# Fitting a helical minibinder to ribosomal protein L33-A

The binder covers a face of the eukaryotic 60S ribosomal protein L33-A built from β-strands and their adjoining loops. Aliphatic and aromatic side chains lie there among positively charged arginines and lysines.

Target sequence: MGSTRLYSKGRVLGHKRAKRNTRPNTSLIQIEGVTTKEDAQFYLGKRVAYVYKAKREVQGSKVRVIWGRVTRPHGNSGVVKSKFRSNLPPRAFGESVRVMLYPSTV

The starting design is a minibinder of 78 residues in four helices: EFERIYLSAENLRIMRDMFFGGSDEAMERVMDEMLERFNEEQAEQFMEILERLGDMDAEQARRLMERLIERAERQERQ

Here is the predicted structure of the unmutated complex.
């Protein structure tokens, strides 16, 4: 018997280019274990967190989060589009994100 | 298996609520402000706990968070 995990791991593949000055960028996320458009449906609406350490000047590392939400499937291979509150930094490409599974819709 | 708890009990409660409650915009702001205040040890411990929770089921994760909160509360009284 398996319990629901707290989050699924994902990876940032890139983002859509910025639209003018009225919309935040959408990022493409590959969620571990999600290989079809049908499997991606489960994740729609889930919160996404990009958690990273930022170095600033001489104060050492700071932990920061950029929050987003899965909006829709992208293509048929299980990739999803996610809209973030602010643009992910360039270093985020290829880095992990966490797709929060709670609260559960089931 | 943490030798010392660097996160406060309140930090850990915020973390628990992030995982088990729905994240709304107010909770996201509380989390962001907490993270901005971390020193290096708190930041490292936060990341370590976050990774461990990802490898547990929800019941195990809740139990771990509650034990950590209790330990932090004891440390704060000492």
């Amino acid at each position: 018997m398996g319990s629901t995990r707290l989050y699924s791991k994902g990876r940032v593949l890139g983002h859509k280019r910025a639209k003018r000055n009225t919309r935040p960028n959408t990022s493409l996320i590959q969620i571990e274990g999600v290989t079809t458009k049908e499997d991606a449906q489960f994740y729609l609406g889930k919160r996404v967190a990009y958690v990273y350490k930022a170095k600033r000047e001489v104060q050492g590392s700071k932990v920061r989060v950029i929050w987003g939400r899965v909006t829709r499937p992208h293509g048929n291979s299980g990739v999803v589009k996610s809209k973030f509150r602010s643009n992910l930094p360039p270093r985020a490409f290829g880095e992990s994100v966490r797709v929060m599974l709670y609260p559960s819709t089931v | 298996e943490f030798e010392r708890i660097y996160l406060s009990a309140e930090n850990l409660r915020i973390m628990r609520d992030m995982f088990f409650g729905g994240s709304d915009e107010a909770m996201e702001r509380v989390m962001d402000e907490m993270l901005e205040r971390f020193n290096e040890e708190q930041a490292e411990q936060f990341m370590e706990i976050l990774e461990r929770l990802g490898d547990m089921d929800a019941e195990q994760a809740r139990r771990l968070m509650e034990r950590l909160i209790e330990r932090a509360e004891r440390q704060e009284r000492q």

Each candidate is made from the running best and compared with it. All structures and binding outcomes here are computational estimates, and none has been measured.

## Candidate 1: F19V

Binder Phe19, in helix 1, rests against target Leu6, Tyr7 and Met100. Replacing it with valine is predicted to weaken binding greatly, and the binder can no longer be placed with confidence. Valine is hydrophobic too, but probably too short to fill the space the ring occupies.

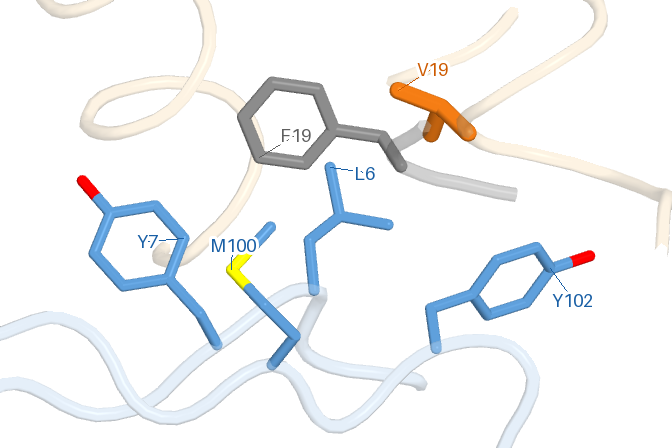
F19V beside target Leu6, Tyr7 and Met100, with the old side chain gray, the new one orange and target residues blue. The close-ups each come from a single predicted structure, whose polar contacts are dashed; only those that persist from model to model count as bonds in the text.

## Candidate 2: E51W

Binder Glu51, in helix 3, forms a salt bridge with target Arg98. With tryptophan here, the candidate is predicted to bind worse. No reliable binding arrangement emerges, perhaps because a bulky, neutral ring suits this charged spot less well than a carboxylate.

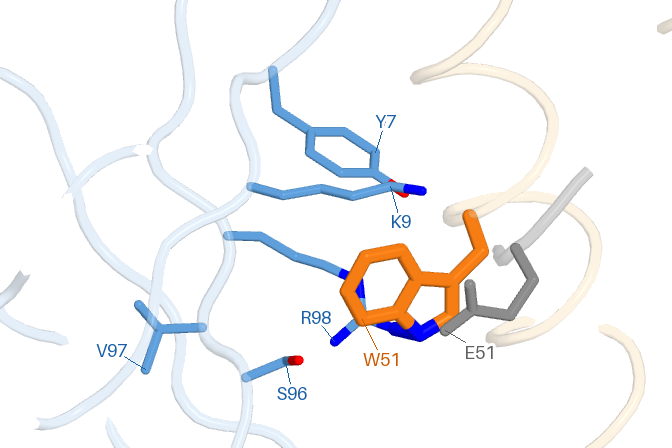
E51W near target Tyr7, Lys9 and Arg98.

## Candidate 3: F38E

Binder Phe38 lies in the loop between helices 2 and 3 and has no steady contact with the target. Glutamate here is strongly disfavored by the calculation, and the placement becomes uncertain. Interface contacts do not explain this, although the ring may support the binder's own fold.

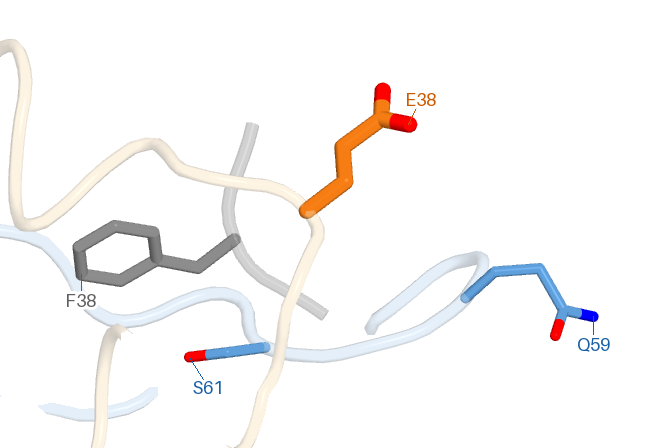
F38E with target Gln59 and Ser61.

## Candidate 4: L50K

Binder Leu50, in helix 3, touches target Val51 and Arg98, while its backbone hydrogen-bonds to target Tyr7. Lysine is expected to reduce affinity sharply, and no dependable complex results. It would put a positive charge against nonpolar atoms and beside an arginine, both likely to be costly.

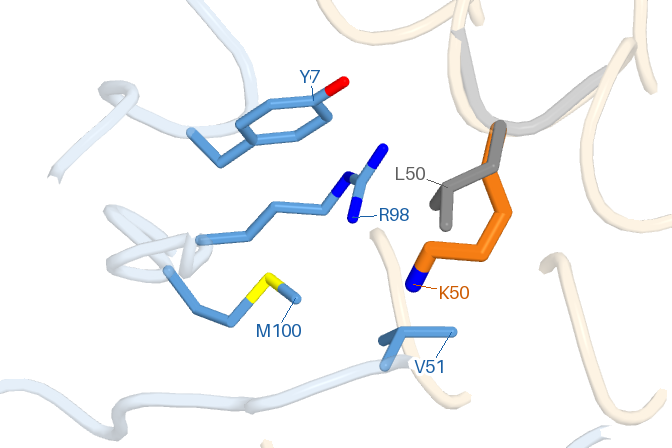
L50K, overlaid on the earlier pose, among target Tyr7, Val51, Arg98 and Met100.

## Candidate 5: L35Y

In helix 2, binder Leu35 lies against target Arg64 and Val65. The tyrosine variant is predicted to bind much more weakly, and its position on the target is unresolved. The longer, rigid side chain may not fit where leucine does.

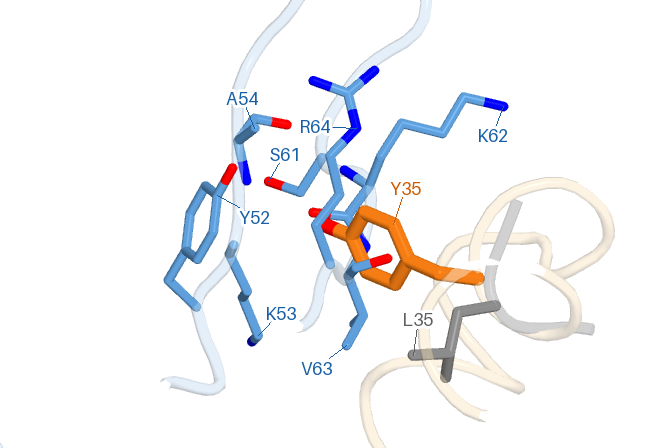
L35Y, overlaid on the earlier pose, near target Lys62, Val63 and Arg64.

## Candidate 6: F19V+F38L

Two binder rings become aliphatic: Phe19, which contacts target Leu6, Tyr7 and Met100, and loop residue Phe38, which has no steady partner. The pair is predicted to weaken binding severely, with no well-defined complex. F19V alone already causes a large loss, so little can be learned about Leu38.

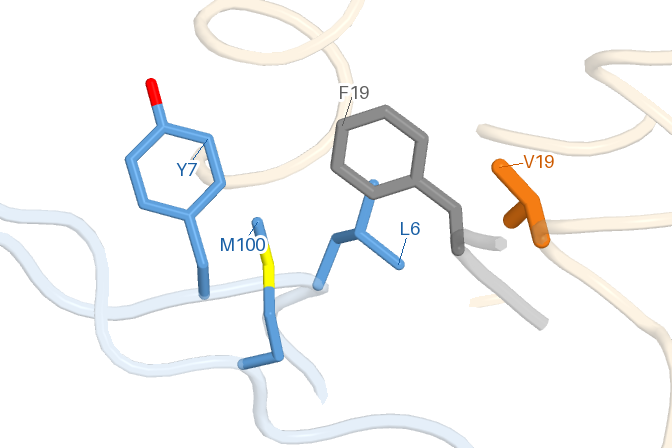
The F19V mutation of this pair, with target Leu6, Tyr7 and Met100.

## Candidate 7: G54Y

Binder Gly54, in helix 3, hydrogen-bonds through its backbone to target Arg5. The calculation heavily disfavors tyrosine and cannot settle where the binder sits. Lacking a side chain, glycine probably allows a close approach that a large ring obstructs.

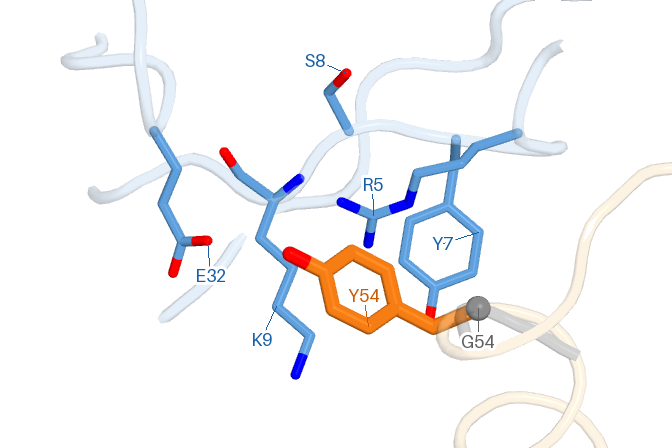
G54Y, overlaid on the earlier pose, beside target Arg5, Tyr7, Ser8 and Lys9.

## Candidate 8: E28M+L35P

Both mutations fall in helix 2. Binder Glu28 forms salt bridges with target Arg47 and Arg85 and touches Trp67, while binder Leu35 meets target Arg64 and Val65. This candidate is predicted to bind far worse, and its placement is unreliable. Methionine removes the charge, and proline, which cannot donate a backbone hydrogen bond, may distort the helix. Either could be responsible.

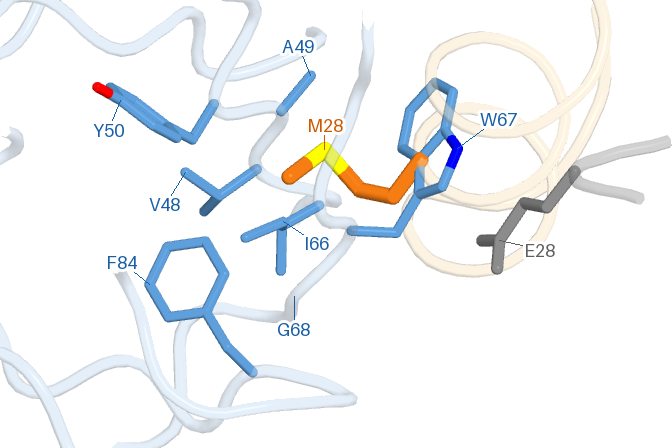
E28M, overlaid on the earlier pose, near target Val48, Trp67 and Gly68.

## Candidate 9: L50F

The running best is still the starting design, whose Leu50 contacts target Val51 and Arg98 and makes a backbone hydrogen bond to Tyr7. Phenylalanine is predicted to strengthen binding greatly, and L50F is carried forward.

Phe50 keeps those contacts and also presses against target Tyr7 and Met100. Elsewhere, binder Met31 reaches target Trp67 and the backbone of binder Asp55 bonds to target Arg5, while binder Ser23 stops resting on target Arg47. The broad ring probably fills this site more completely than leucine, without the charge that lysine brings.

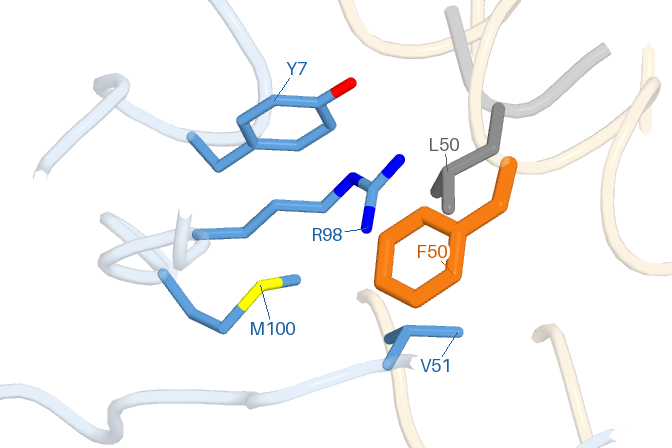
L50F among target Tyr7, Val51, Arg98 and Met100.

## Candidate 10: E51D

This mutation shortens binder Glu51, the salt-bridge partner of target Arg98, by one methylene group. It is expected to reduce affinity and is not kept. Aspartate retains the bridge, but the backbone bond from binder Asp55 to target Arg5 disappears. Charge alone seems insufficient, as the shorter side chain may require the helix to adjust.

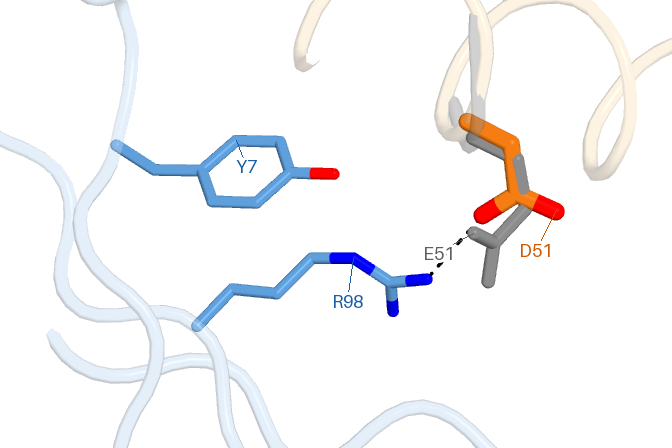
E51D with target Tyr7 and Arg98.

## Candidate 11: D24Q+F38I

Neither binder Asp24, in helix 2, nor loop residue Phe38 touches the target consistently. Together the mutations are predicted to strengthen binding, and both enter the running best.

Gln24 hydrogen-bonds to the backbone of target Arg47, Met100 and Pro103, and lies against Arg47 and Pro103. Binder Ile38 and Leu35 each gain a main-chain hydrogen bond with the backbone of target Ser61. In exchange, binder Asp32 loses its salt bridge to target Arg85, Ala43 its contact with target Val63, and Asp55 its bond to target Arg5.

Glutamine reaches farther than aspartate and can donate hydrogen bonds to backbone carbonyls, while isoleucine may reshape the loop and keep it hydrophobic. Both are plausible contributors, but neither is tested alone.

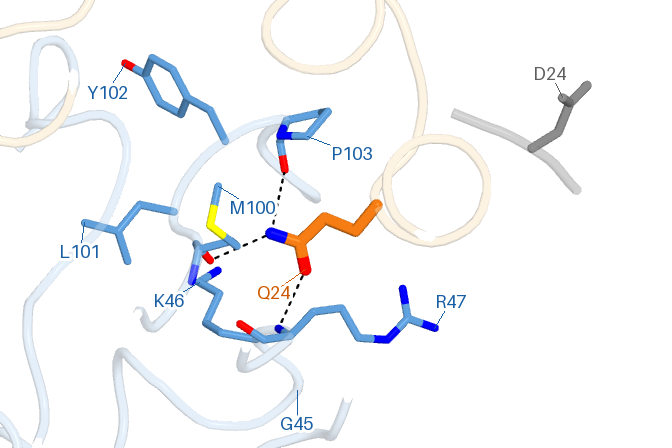
D24Q, with the old binder overlaid on the new pose, near target Arg47, Met100 and Pro103.

## Candidate 12: E40N+D57H

Binder Glu40, in helix 3, lies along target Ser61 and Lys62 and bonds to the Lys62 backbone. Binder Asp57, in a loop, touches target Ser3. The double mutant is predicted to bind much worse and is set aside.

Asn40 keeps the hydrogen bond but loses the packing, and His57 only grazes target Thr4. Binder Gln24 parts from target Arg47 and Leu35 loses its bond with target Ser61, although Asp32 regains target Arg85. Poorer packing or less negative charge facing a basic target could explain the result, which cannot be assigned to either mutation.

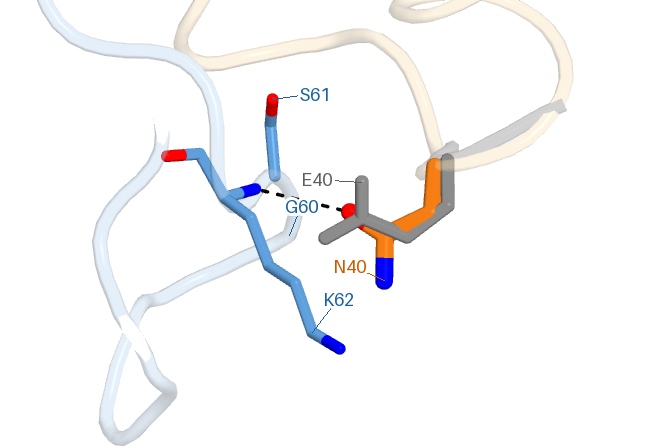
E40N beside target Gly60, Ser61 and Lys62.

## Candidate 13: E28Q

Binder Glu28 rests on target Arg47 and Trp67 and pairs its charge with Arg47 and Arg85. Glutamine, similar in shape but neutral, is expected to reduce affinity substantially.

Gln28 retains only the Trp67 contact. Binder Gln24 loses its bonds to target Arg47 and Met100, and binder Met27 leaves Trp67. Contacts gained by binder Met18, Asp32 and Glu36, with target Trp67, Arg85 and Arg64 respectively, do not compensate. Because the shape changes so little, the missing charge is the likely cause.

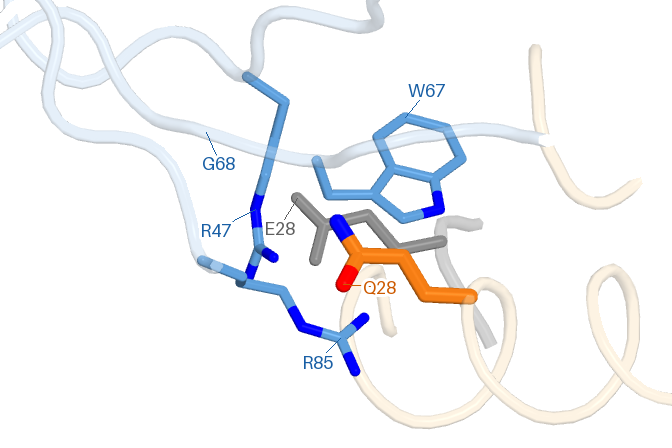
E28Q with target Arg47, Trp67 and Arg85.

## Candidate 14: E28H

The running best retains Glu28 and its salt bridges to target Arg47 and Arg85. Histidine in its place is strongly disfavored by the calculation, leaving no trustworthy model of the complex. Like glutamine and methionine, it lacks the negative charge that these arginines appear to need.

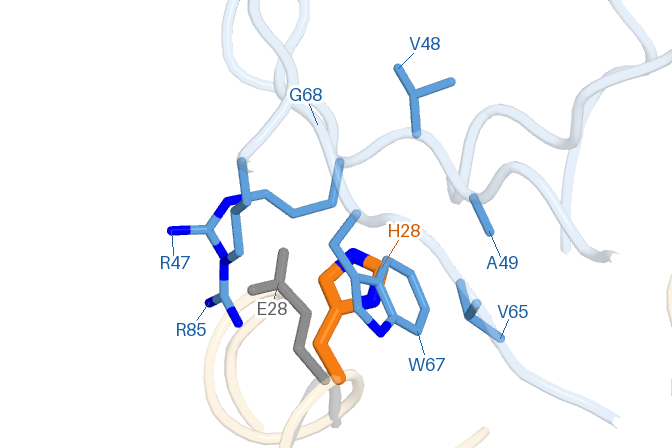
E28H, overlaid on the earlier pose, near target Arg47, Trp67 and Arg85.

## Candidate 15: F50Y

Binder Phe50 now sits among target Leu6, Tyr7, Arg98 and Met100, with its backbone bonded to Tyr7. Adding a hydroxyl to the ring is predicted to weaken binding greatly, so phenylalanine stays.

Tyr50 hydrogen-bonds to the backbone of target Leu6 but loses the Arg98 contact and the Tyr7 bond. The binder shifts, and its Gln24 separates from target Arg47 and Met100. Satisfying the hydroxyl may pull the binder out of register, so that a new hydrogen bond costs more than it returns.

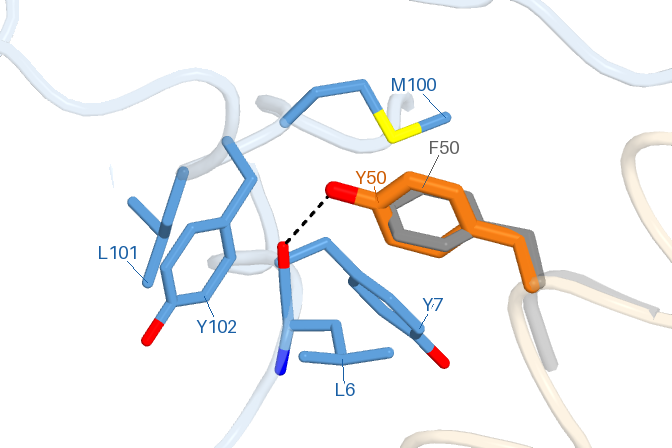
F50Y, with the old binder overlaid on the new pose, beside target Leu6, Tyr7 and Met100.

## Candidate 16: E51P

In the running best, Glu51 forms salt bridges with target Lys9 and Arg98 and bonds to target Tyr7 through both backbone and side chain. The proline variant is predicted to bind far more weakly and is dropped. It cannot be positioned reliably, probably because proline both removes the carboxylate and disturbs helix 3.

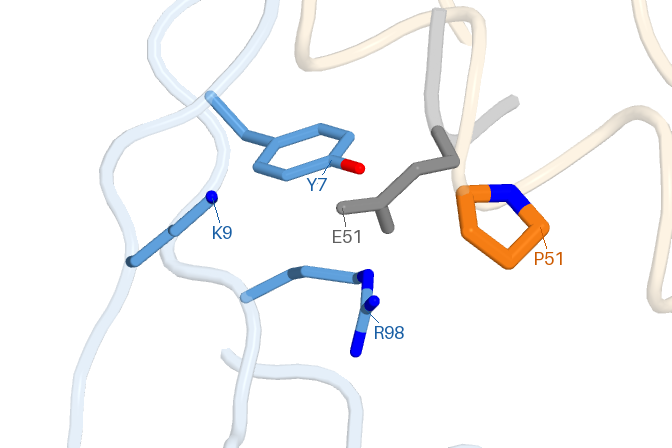
E51P with target Tyr7, Lys9 and Arg98.

## Candidate 17: A58I

Binder Ala58, in helix 4, shares a backbone hydrogen bond with target Thr4 and touches target Tyr102. With isoleucine, the design is predicted to bind more tightly, and the mutation is kept.

Ile58 preserves both contacts and also reaches target Leu6, while binder Glu51 loses its salt bridges to target Lys9 and Arg98. The added hydrophobic packing appears to outweigh that loss.

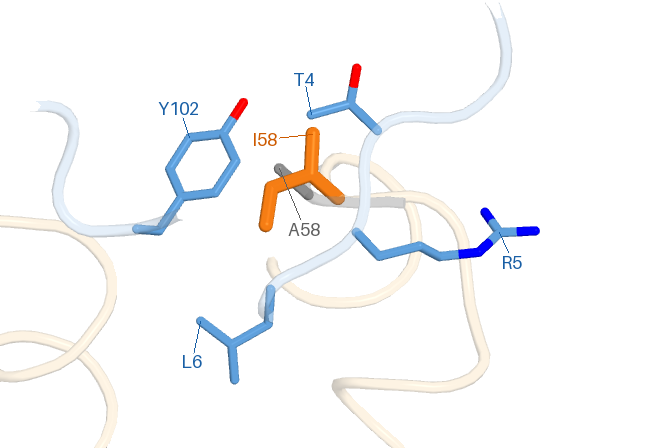
A58I beside target Thr4, Leu6 and Tyr102.

## The final design: D24Q+F38I+L50F+A58I

Candidate 17 is the overall best and is predicted to bind far better than the starting design, with a confidently modelled interface.

Final sequence: EFERIYLSAENLRIMRDMFFGGSQEAMERVMDEMLERINEEQAEQFMEIFERLGDMDIEQARRLMERLIERAERQERQ

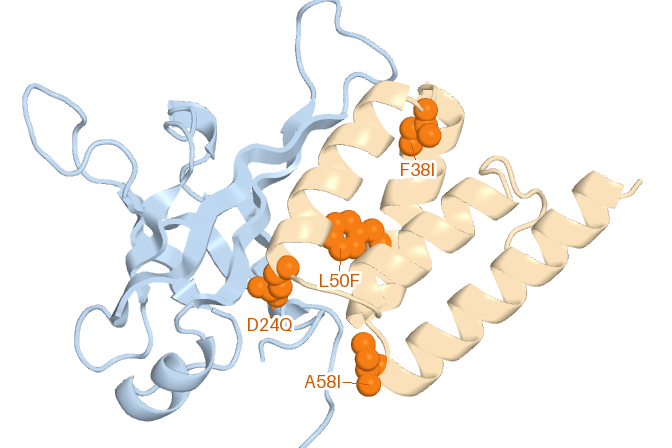
The final complex, with the target pale blue, the binder pale orange and the side chains of D24Q+F38I+L50F+A58I as orange spheres.

## What this target wants from a binder

The predictions favor well-fitted hydrophobic side chains around target Leu6, Tyr7, Met100 and Tyr102: phenylalanine at binder positions 19 and 50 and isoleucine at 58. Binder Leu53 joins this cluster, Met27 and Met31 cover target Trp67, and Met47 covers target Val51 and Val63, though none of these is varied.

Among polar contacts, the clearest preference is for glutamate at binder position 28, facing target Arg47 and Arg85. Binder Gln24 and Ile38, favored as a pair, add hydrogen bonds to the target's backbone. Glutamate is also the best residue tried at 51, although its salt bridges are absent from the final model.

The calculations argue against shrinking binder Phe19, neutralizing Glu28, putting lysine or a ring hydroxyl at 50, placing glutamate at 38, or combining E40N with D57H. They also disfavor large aromatic rings at 35, 51 and 54, and both candidates that put proline in a helix. Added bulk is predicted to help where it extends nonpolar packing, as at 50 and 58.